Client: The target is the TipAS antibiotic-recognition domain-containing protein.

Target sequence: MIKLSQEQVGKFIDAEDEAYITNVRKQIQSEHAELVRDESEQSLHKRLKEAYLDLIDMGFKDEKLIRSYLYLVAFNRNYHASPEIKNMLNAGDNPEQQYRDYLLILDNLMKRKH

Starting minibinder: MKRRSLKFTARELRKLLEFQYDFYSFMAKIKEKEGNSEEAEEYAEKARETFDDLMELADKYPDNGDEIIVLEGYYD

The predicted pose of the binder on its target:
């Protein structure tokens, strides 16, 4: 008999989504333990899960973009809540495309110095 | 070829670039620790470039957080 946690009962996601979030969290904890030392594993997991679900609700599908975003969320607990990020994602019709455009434009800006 | 543009206030762009600088610096350290020197240098280069952009932004708009800045990029 599988007993669901109160979080799993309140928010249903499939096992693949939960495994993905766990994989991202473990990679961050393994590689950046010093920067997440003061945060519990449960707290980090919750922040990543909340951001992940919001991205999915916004229509994100590109696994590379999602992982890139979640790394920023882990590194900076204010990233997902910041007005600047929220405004950028919601400035157009497609939040995933806005994030992709933002990253590409920044990359082009760096190549076009002056 | 597709042309895209995004508009920011100087305050918004500064904050966004600060996030990006911190992230690139972070990833450079992660990849160095993994022994992936090639990716580590790629991220370190991006961090340096982002830092240069932050300095340029501060020089051009030292106290003008409301100035509108338009960035353009091109895609295939």
């Amino acid at each position: 008999m599988i007993k669901l946690s109160q979080e799993q009962v309140g928010k249903f996601i499939d096992a693949e989504d939960e495994a993905y979030i766990t994989n991202v969290r473990k990679q961050i904890q393994s590689e950046h333990a010093e920067l997440v030392r003061d945060e519990s594993e449960q707290s980090l997991h919750k922040r990543l899960k909340e951001a992940y679900l919001d991205l999915i609700d916004m229509g994100f599908k590109d696994e590379k973009l999602i992982r890139s975003y979640l790394y920023l969320v882990a590194f900076n607990r204010n990233y997902h809540a910041s007005p600047e990020i929220k405004n950028m994602l919601n400035a157009g019709d497609n939040p995933e495309q806005q994030y992709r455009d933002y990253l590409l434009i920044l990359d082009n800006l760096m190549k076009r110095k002056h | 070829m597709k042309r895209r543009s995004l508009k920011f206030t100087a305050r918004e762009l500064r904050k966004l670039l600060e996030f990006q600088y911190d992230f690139y610096s972070f990833m450079a350290k992660i990849k160095e620790k993994e022994g992936n020197s090639e990716e580590a240098e790629e991220y370190a280069e991006k961090a340096r470039e982002t830092f240069d952009d932050l300095m340029e932004l501060a020089d051009k708009y030292p106290d003008n957080g409301d100035e509108i800045i338009v960035l353009e990029g091109y895609y295939d």

Consultant: Every structure and outcome here is a computed prediction, with nothing measured in a lab.

Client: What does I30->V do in the binder's first helix?

Consultant: It is computed to be neutral, so the starting design remains the parent, the running best that each mutant is made from and compared with. I30 has no consistent target contact, and valine only grazes the target's E31 and H32.

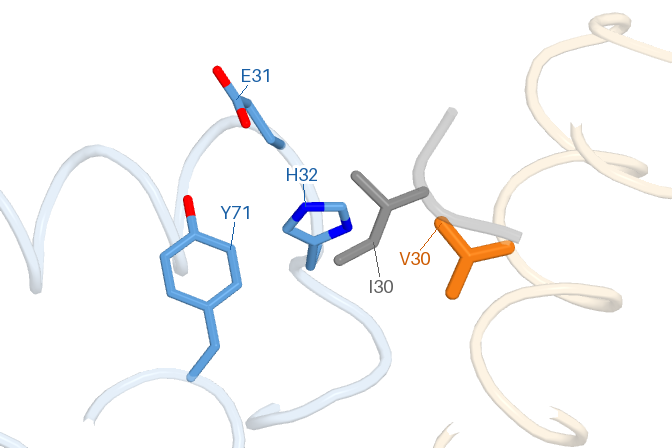
I30->V near target E31, H32 and Y71, with the old side chain gray, the new one orange and target residues blue. Each close-up shows one of several predicted models, with close polar atoms joined by dashes; the text goes by what most predictions agree on, which may be fewer bonds.

Client: And Q20->V, in the same helix?

Consultant: That is computed to be strongly unfavorable. Q20 rests against the target's L106, whereas the valine mutant cannot be placed on the target with confidence. The site may need a polar group, or may dislike a side chain that branches close to the helix backbone.

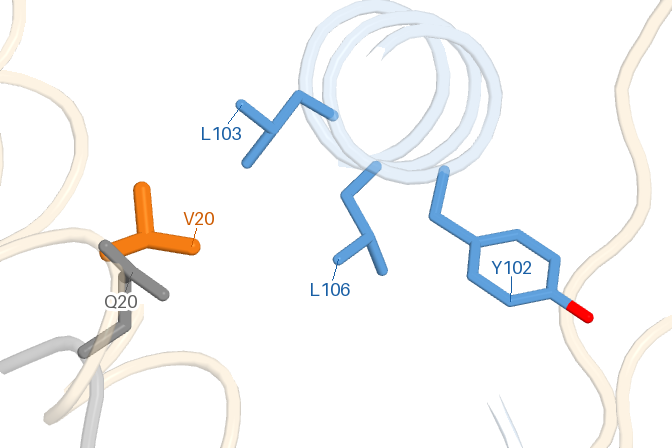
Q20->V with target Y102, L103 and L106.

Client: What about Q20->D?

Consultant: Aspartate is computed to be favorable, and this mutant becomes the parent. It trades glutamine's contact with target L106 for a hydrogen bond to target Y102, while binder L17 settles against L106. A short acceptor probably suits the tyrosine hydroxyl, something valine cannot offer.

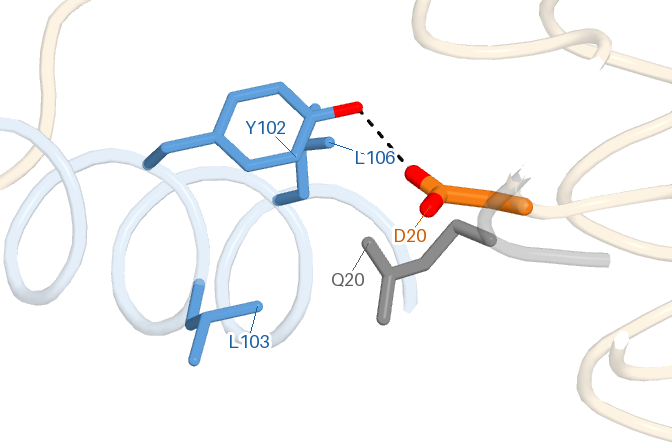
Q20->D with target Y102, L103 and L106.

Client: How does F26->L fare, farther along that helix?

Consultant: It is computed to be unfavorable, so F26 stays. The ring spans the target's E34, L35 and F75, but leucine reaches only F75, and binder D22 loses its own contact with that residue. The patch seems to need a broad aromatic face.

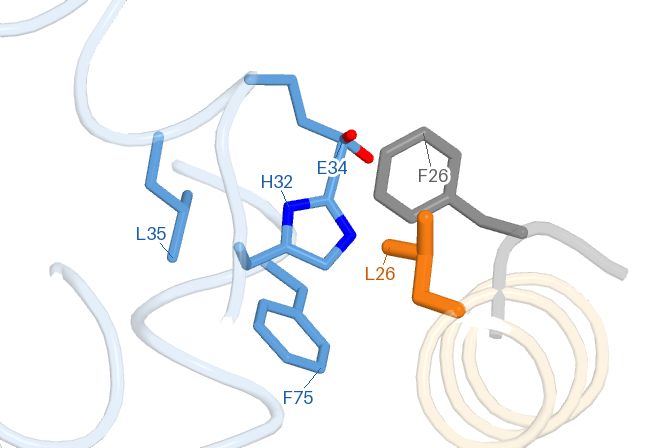
F26->L beside target H32, E34, L35 and F75.

Client: And L16->Y, also in the first helix?

Consultant: This mutant is computed to be strongly unfavorable. L16 nestles among the target's E84, I85 and Y102, and with tyrosine no reliable bound arrangement emerges. The larger, hydroxyl-tipped ring probably does not fit that space.

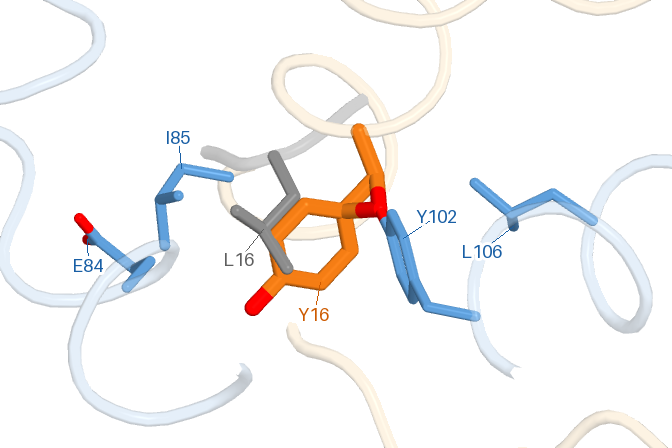
L16->Y among target E84, I85, Y102 and L106.

Client: What happens with S5->M, in the first strand?

Consultant: The effect is computed to be neutral, and the parent stands. Serine only brushes target I105, and methionine finds no lasting partner. Binder E49 stops packing against target H114, at no evident cost.

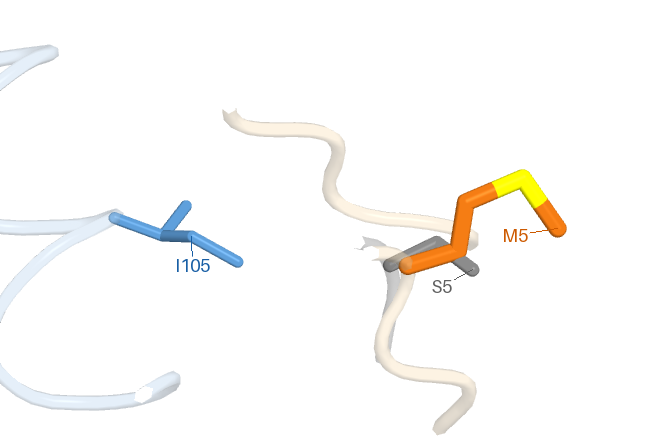
S5->M near target I105.

Client: And K46->R, in the second helix?

Consultant: It too is computed to be neutral, so lysine stays. K46 skims the target's D107 and M110, while arginine forms a salt bridge with D107. Binder E49 again loses its packing against target H114, which may offset the gain, or the bridge may simply be worth little.

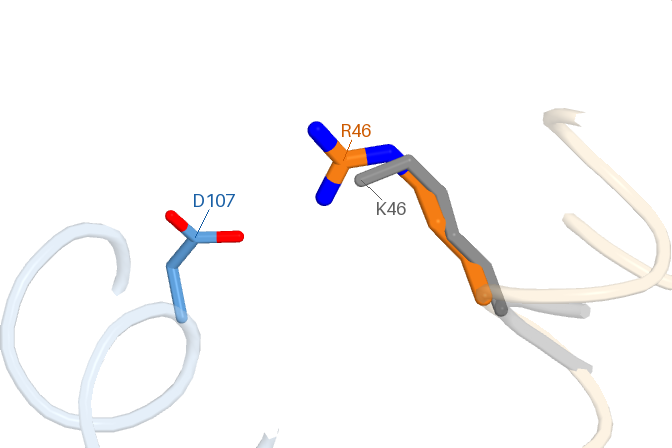
K46->R with target D107.

Client: What does E49->D do, a turn along?

Consultant: This mutation is computed to be favorable and is carried forward. E49 lies against the target's M110 and H114 and hydrogen-bonds to H114. Aspartate keeps all of that, adding packing and a backbone hydrogen bond with target K113. Binder K46 also gains contact with M110, although binder E56 loses its salt bridge to K113. The shorter acid may let the target's tail sit closer.

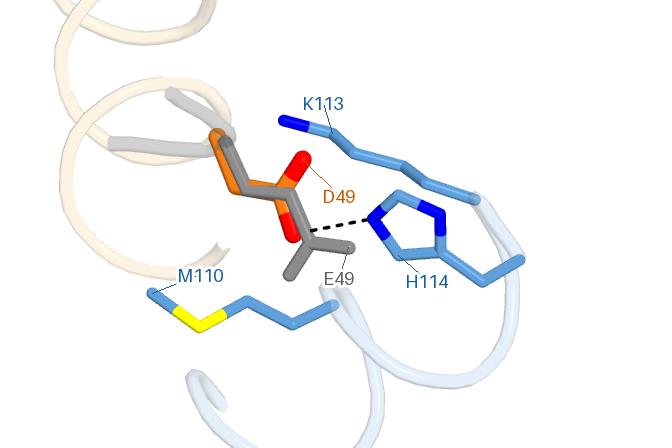
E49->D with target M110, K113 and H114.

Client: How about K15->H, in the first helix?

Consultant: Histidine is computed to be unfavorable. It keeps lysine's packing against target E84 and adds a hydrogen bond to it, while binder I30 meets target L35. However, the binder's L16, K46 and D49 lose packing against the target's M88, M110 and K113, respectively. A local gain may come at the expense of the wider fit.

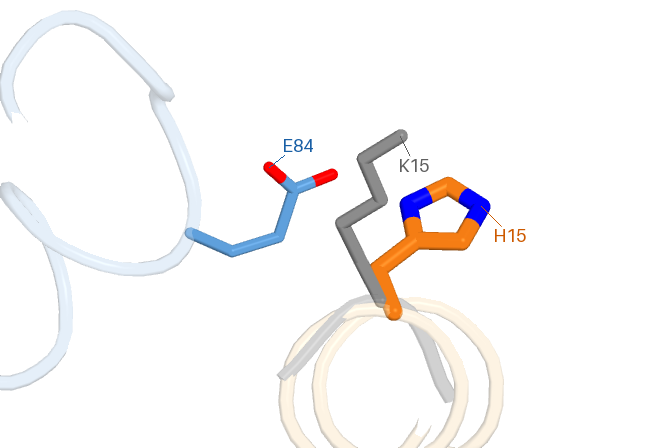
K15->H beside target E84.

Client: And E72->L, in the binder's second strand?

Consultant: That is computed to be unfavorable, so glutamate stays. Both side chains make only glancing contact with target I105, which leaves the result unexplained.

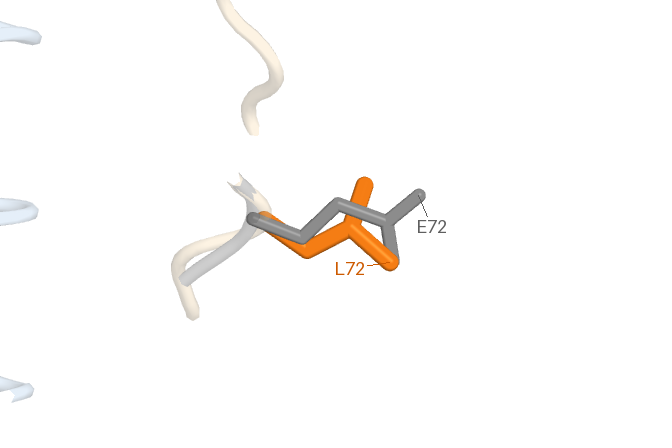
E72->L, with no target residue close enough to draw.

Client: What of L17->V, in the first helix?

Consultant: The swap is computed to be unfavorable. Either residue leans on target L106, but in the mutant binder E45 lets go of target H114, and binder D53 replaces K46 against target M110. The shorter, branched valine may shift how the two helices sit.

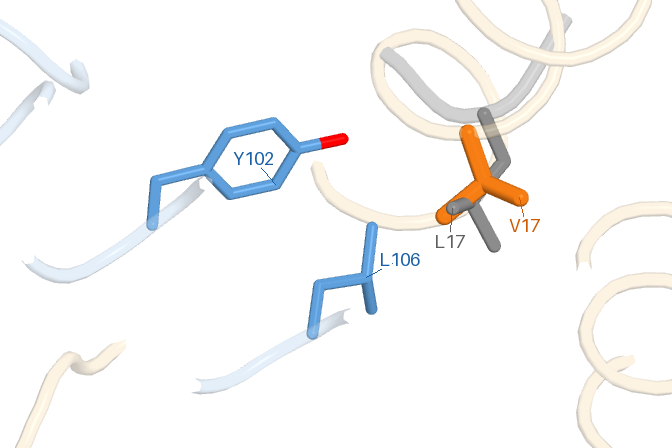
L17->V with target Y102 and L106.

Client: And M27->T, later in that helix?

Consultant: It is computed to be neutral, leaving the parent unchanged. Methionine lies against the target's H32 and L35, which threonine scarcely reaches, so that packing appears dispensable.

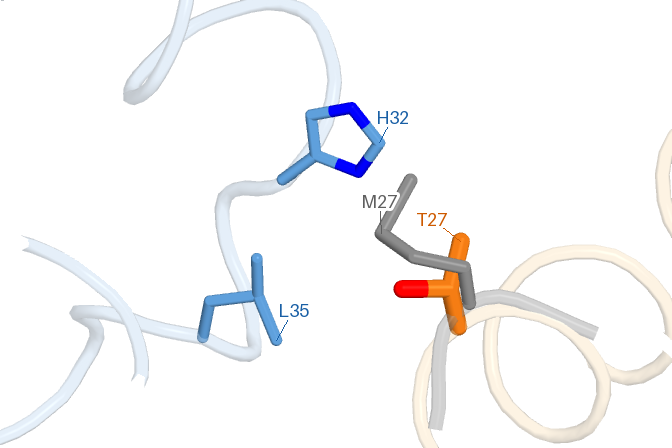
M27->T near target H32 and L35.

Client: How does Y24->N do, a turn earlier?

Consultant: Asparagine is computed to be unfavorable. Y24 only grazes target M110, and asparagine has no consistent contact. So small a difference hardly explains the outcome, though the ring might support the binder's own fold.

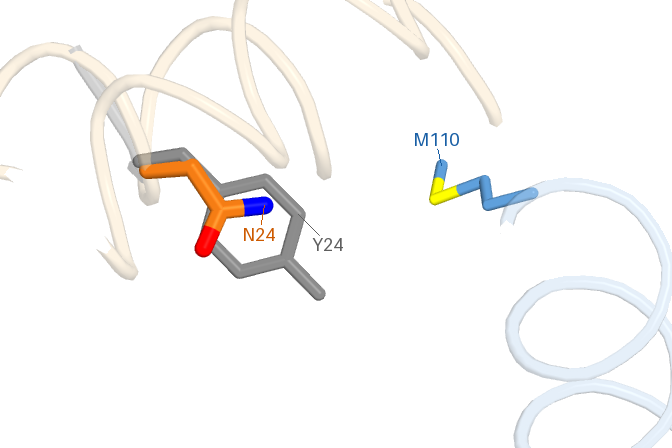
Y24->N near target M110.

Client: What about E34->M, in the binder's first helix?

Consultant: This one is computed to be neutral and is not kept. Both residues merely brush target E31, so charge at this fringe seems to matter little.

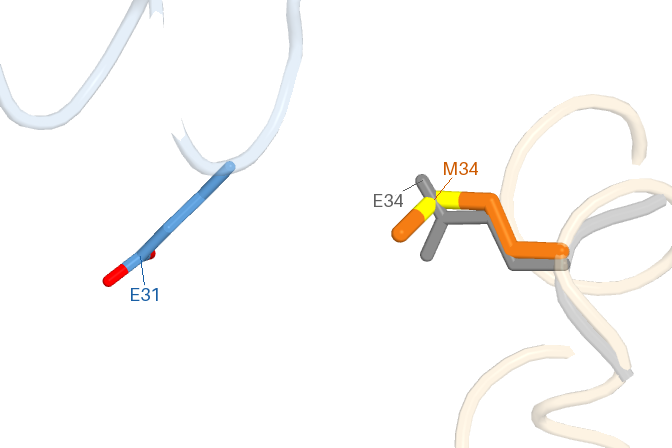
E34->M near target E31.

Client: And F19->D, in the middle of that helix?

Consultant: It is computed to be unfavorable. F19 covers the target's N76, Y79, S82 and I85, of which aspartate keeps only Y79. Binder L16 also loses target M88, and binder E45 loses target H114, although binder E56 regains its bridge to target K113. A small, charged group is probably a poor substitute for a ring filling this partly hydrophobic site.

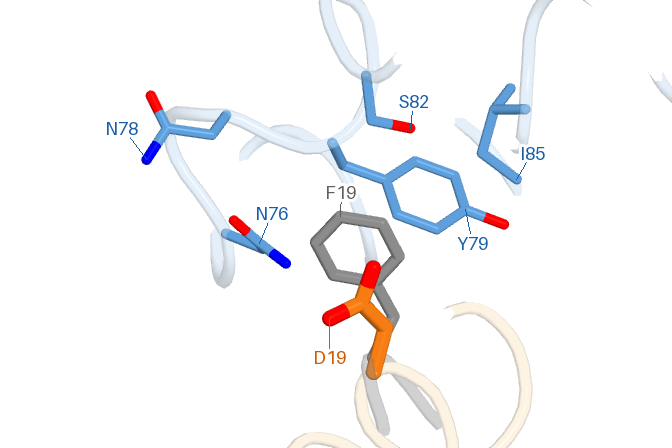
F19->D among target N76, N78, Y79, S82 and I85.

Client: What does K31->A do in the same helix?

Consultant: Its effect is computed to be neutral, and the parent stands. Lysine is only just within reach of the target's E31 and H32, so alanine seems to give up little by losing them.

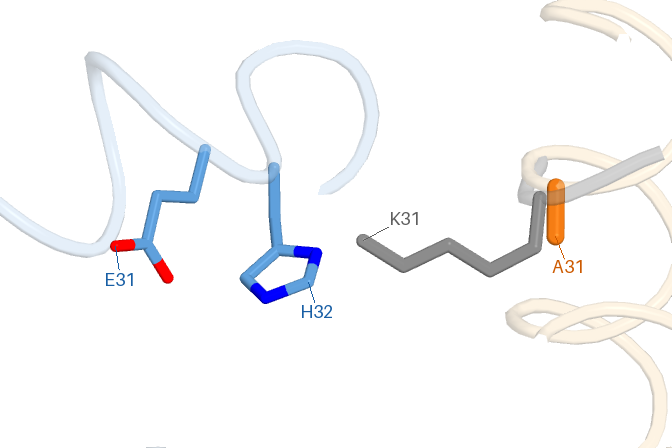
K31->A near target E31 and H32.

Client: And D53->E, in the second helix?

Consultant: Glutamate is computed to be favorable, making this mutant the parent. It preserves aspartate's salt bridge with target K113, and its longer chain also packs against target L109 and K113. Elsewhere, binder E56 bridges to K113, binder Y75 meets target R100, and binder D20 takes over from L17 against target L106. Binder F8 loses target M88, and binder D49 loses its backbone hydrogen bond with K113. The extra reach plausibly adds packing while keeping the charges paired.

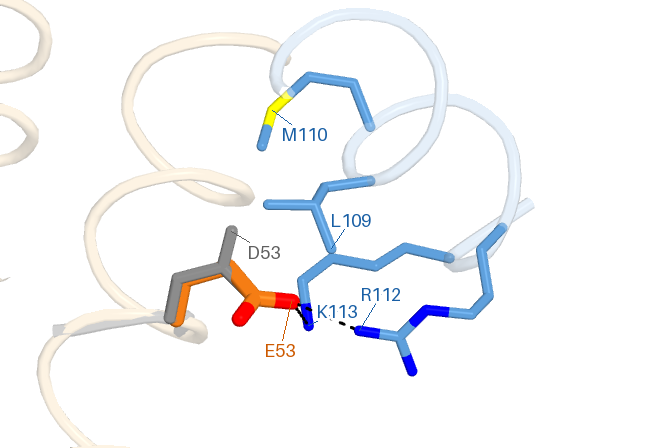
D53->E with target L109, M110, R112 and K113.

Client: How does D22->V fare, in the first helix?

Consultant: It is computed to be unfavorable, so aspartate stays. D22 rests on target F75, while valine, though hydrophobic, holds no lasting contact. The binder's M27 and I30 pick up target F75 and H32, respectively, but binder F26 loses target E34. The rearranged packing apparently does not compensate.

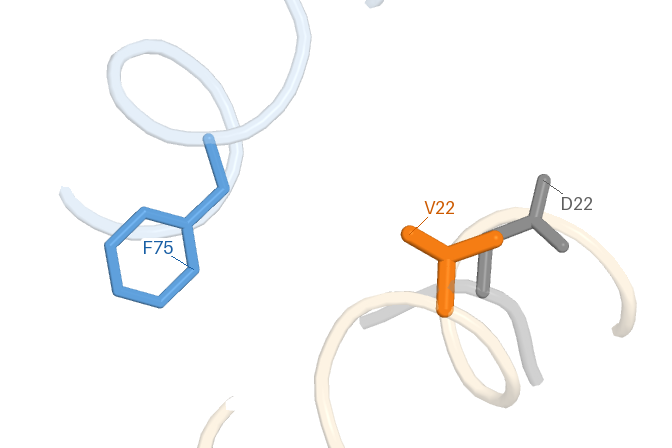
D22->V beside target F75.

Client: Which design comes out best overall?

Consultant: The one carrying Q20->D + E49->D + D53->E. It is computed to be far more favorable than the start, with a confidently predicted interface.

Its sequence: MKRRSLKFTARELRKLLEFDYDFYSFMAKIKEKEGNSEEAEEYAEKARDTFDELMELADKYPDNGDEIIVLEGYYD

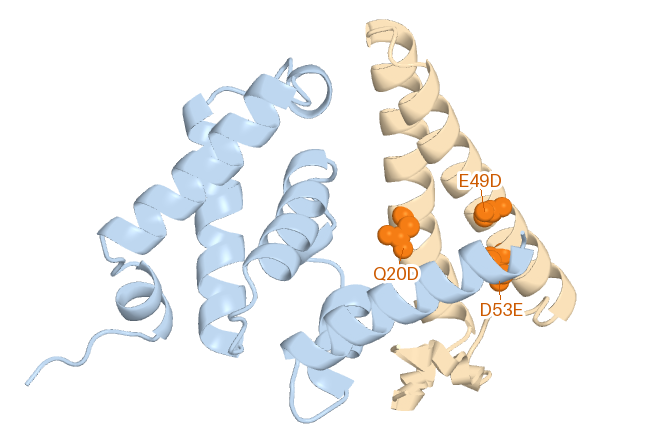
The whole final complex, with the target pale blue, the binder pale orange and side chains that differ from the start as orange spheres.

Client: So what does this target want from a binder?

Consultant: The predictions favor a first helix with well-fitted hydrophobic side chains: leucine at 16 against target I85, M88 and Y102, phenylalanine at 19 against target Y79 and I85, and phenylalanine at 26 across target L35 and F75. Among them, they favor aspartate at 20, hydrogen-bonded to target Y102.

On the second helix, they favor acids of particular lengths facing the target's L109 to H114 stretch: the shorter aspartate at 49 and the longer glutamate at 53. The binder's strand residues R4, L6, L71 and Y75 also meet the target around D101 to I105, but no mutant tests them.

The predictions disfavor tyrosine at binder position 16 and valine at 20 most strongly, followed by aspartate at 19, leucine at 26, valine at 17 or 22, and histidine at 15. They also favor keeping binder Y24 and E72 despite their scant target contact. Binder positions 5, 27, 30, 31, 34 and 46 tolerate the mutations tried, with no predicted gain.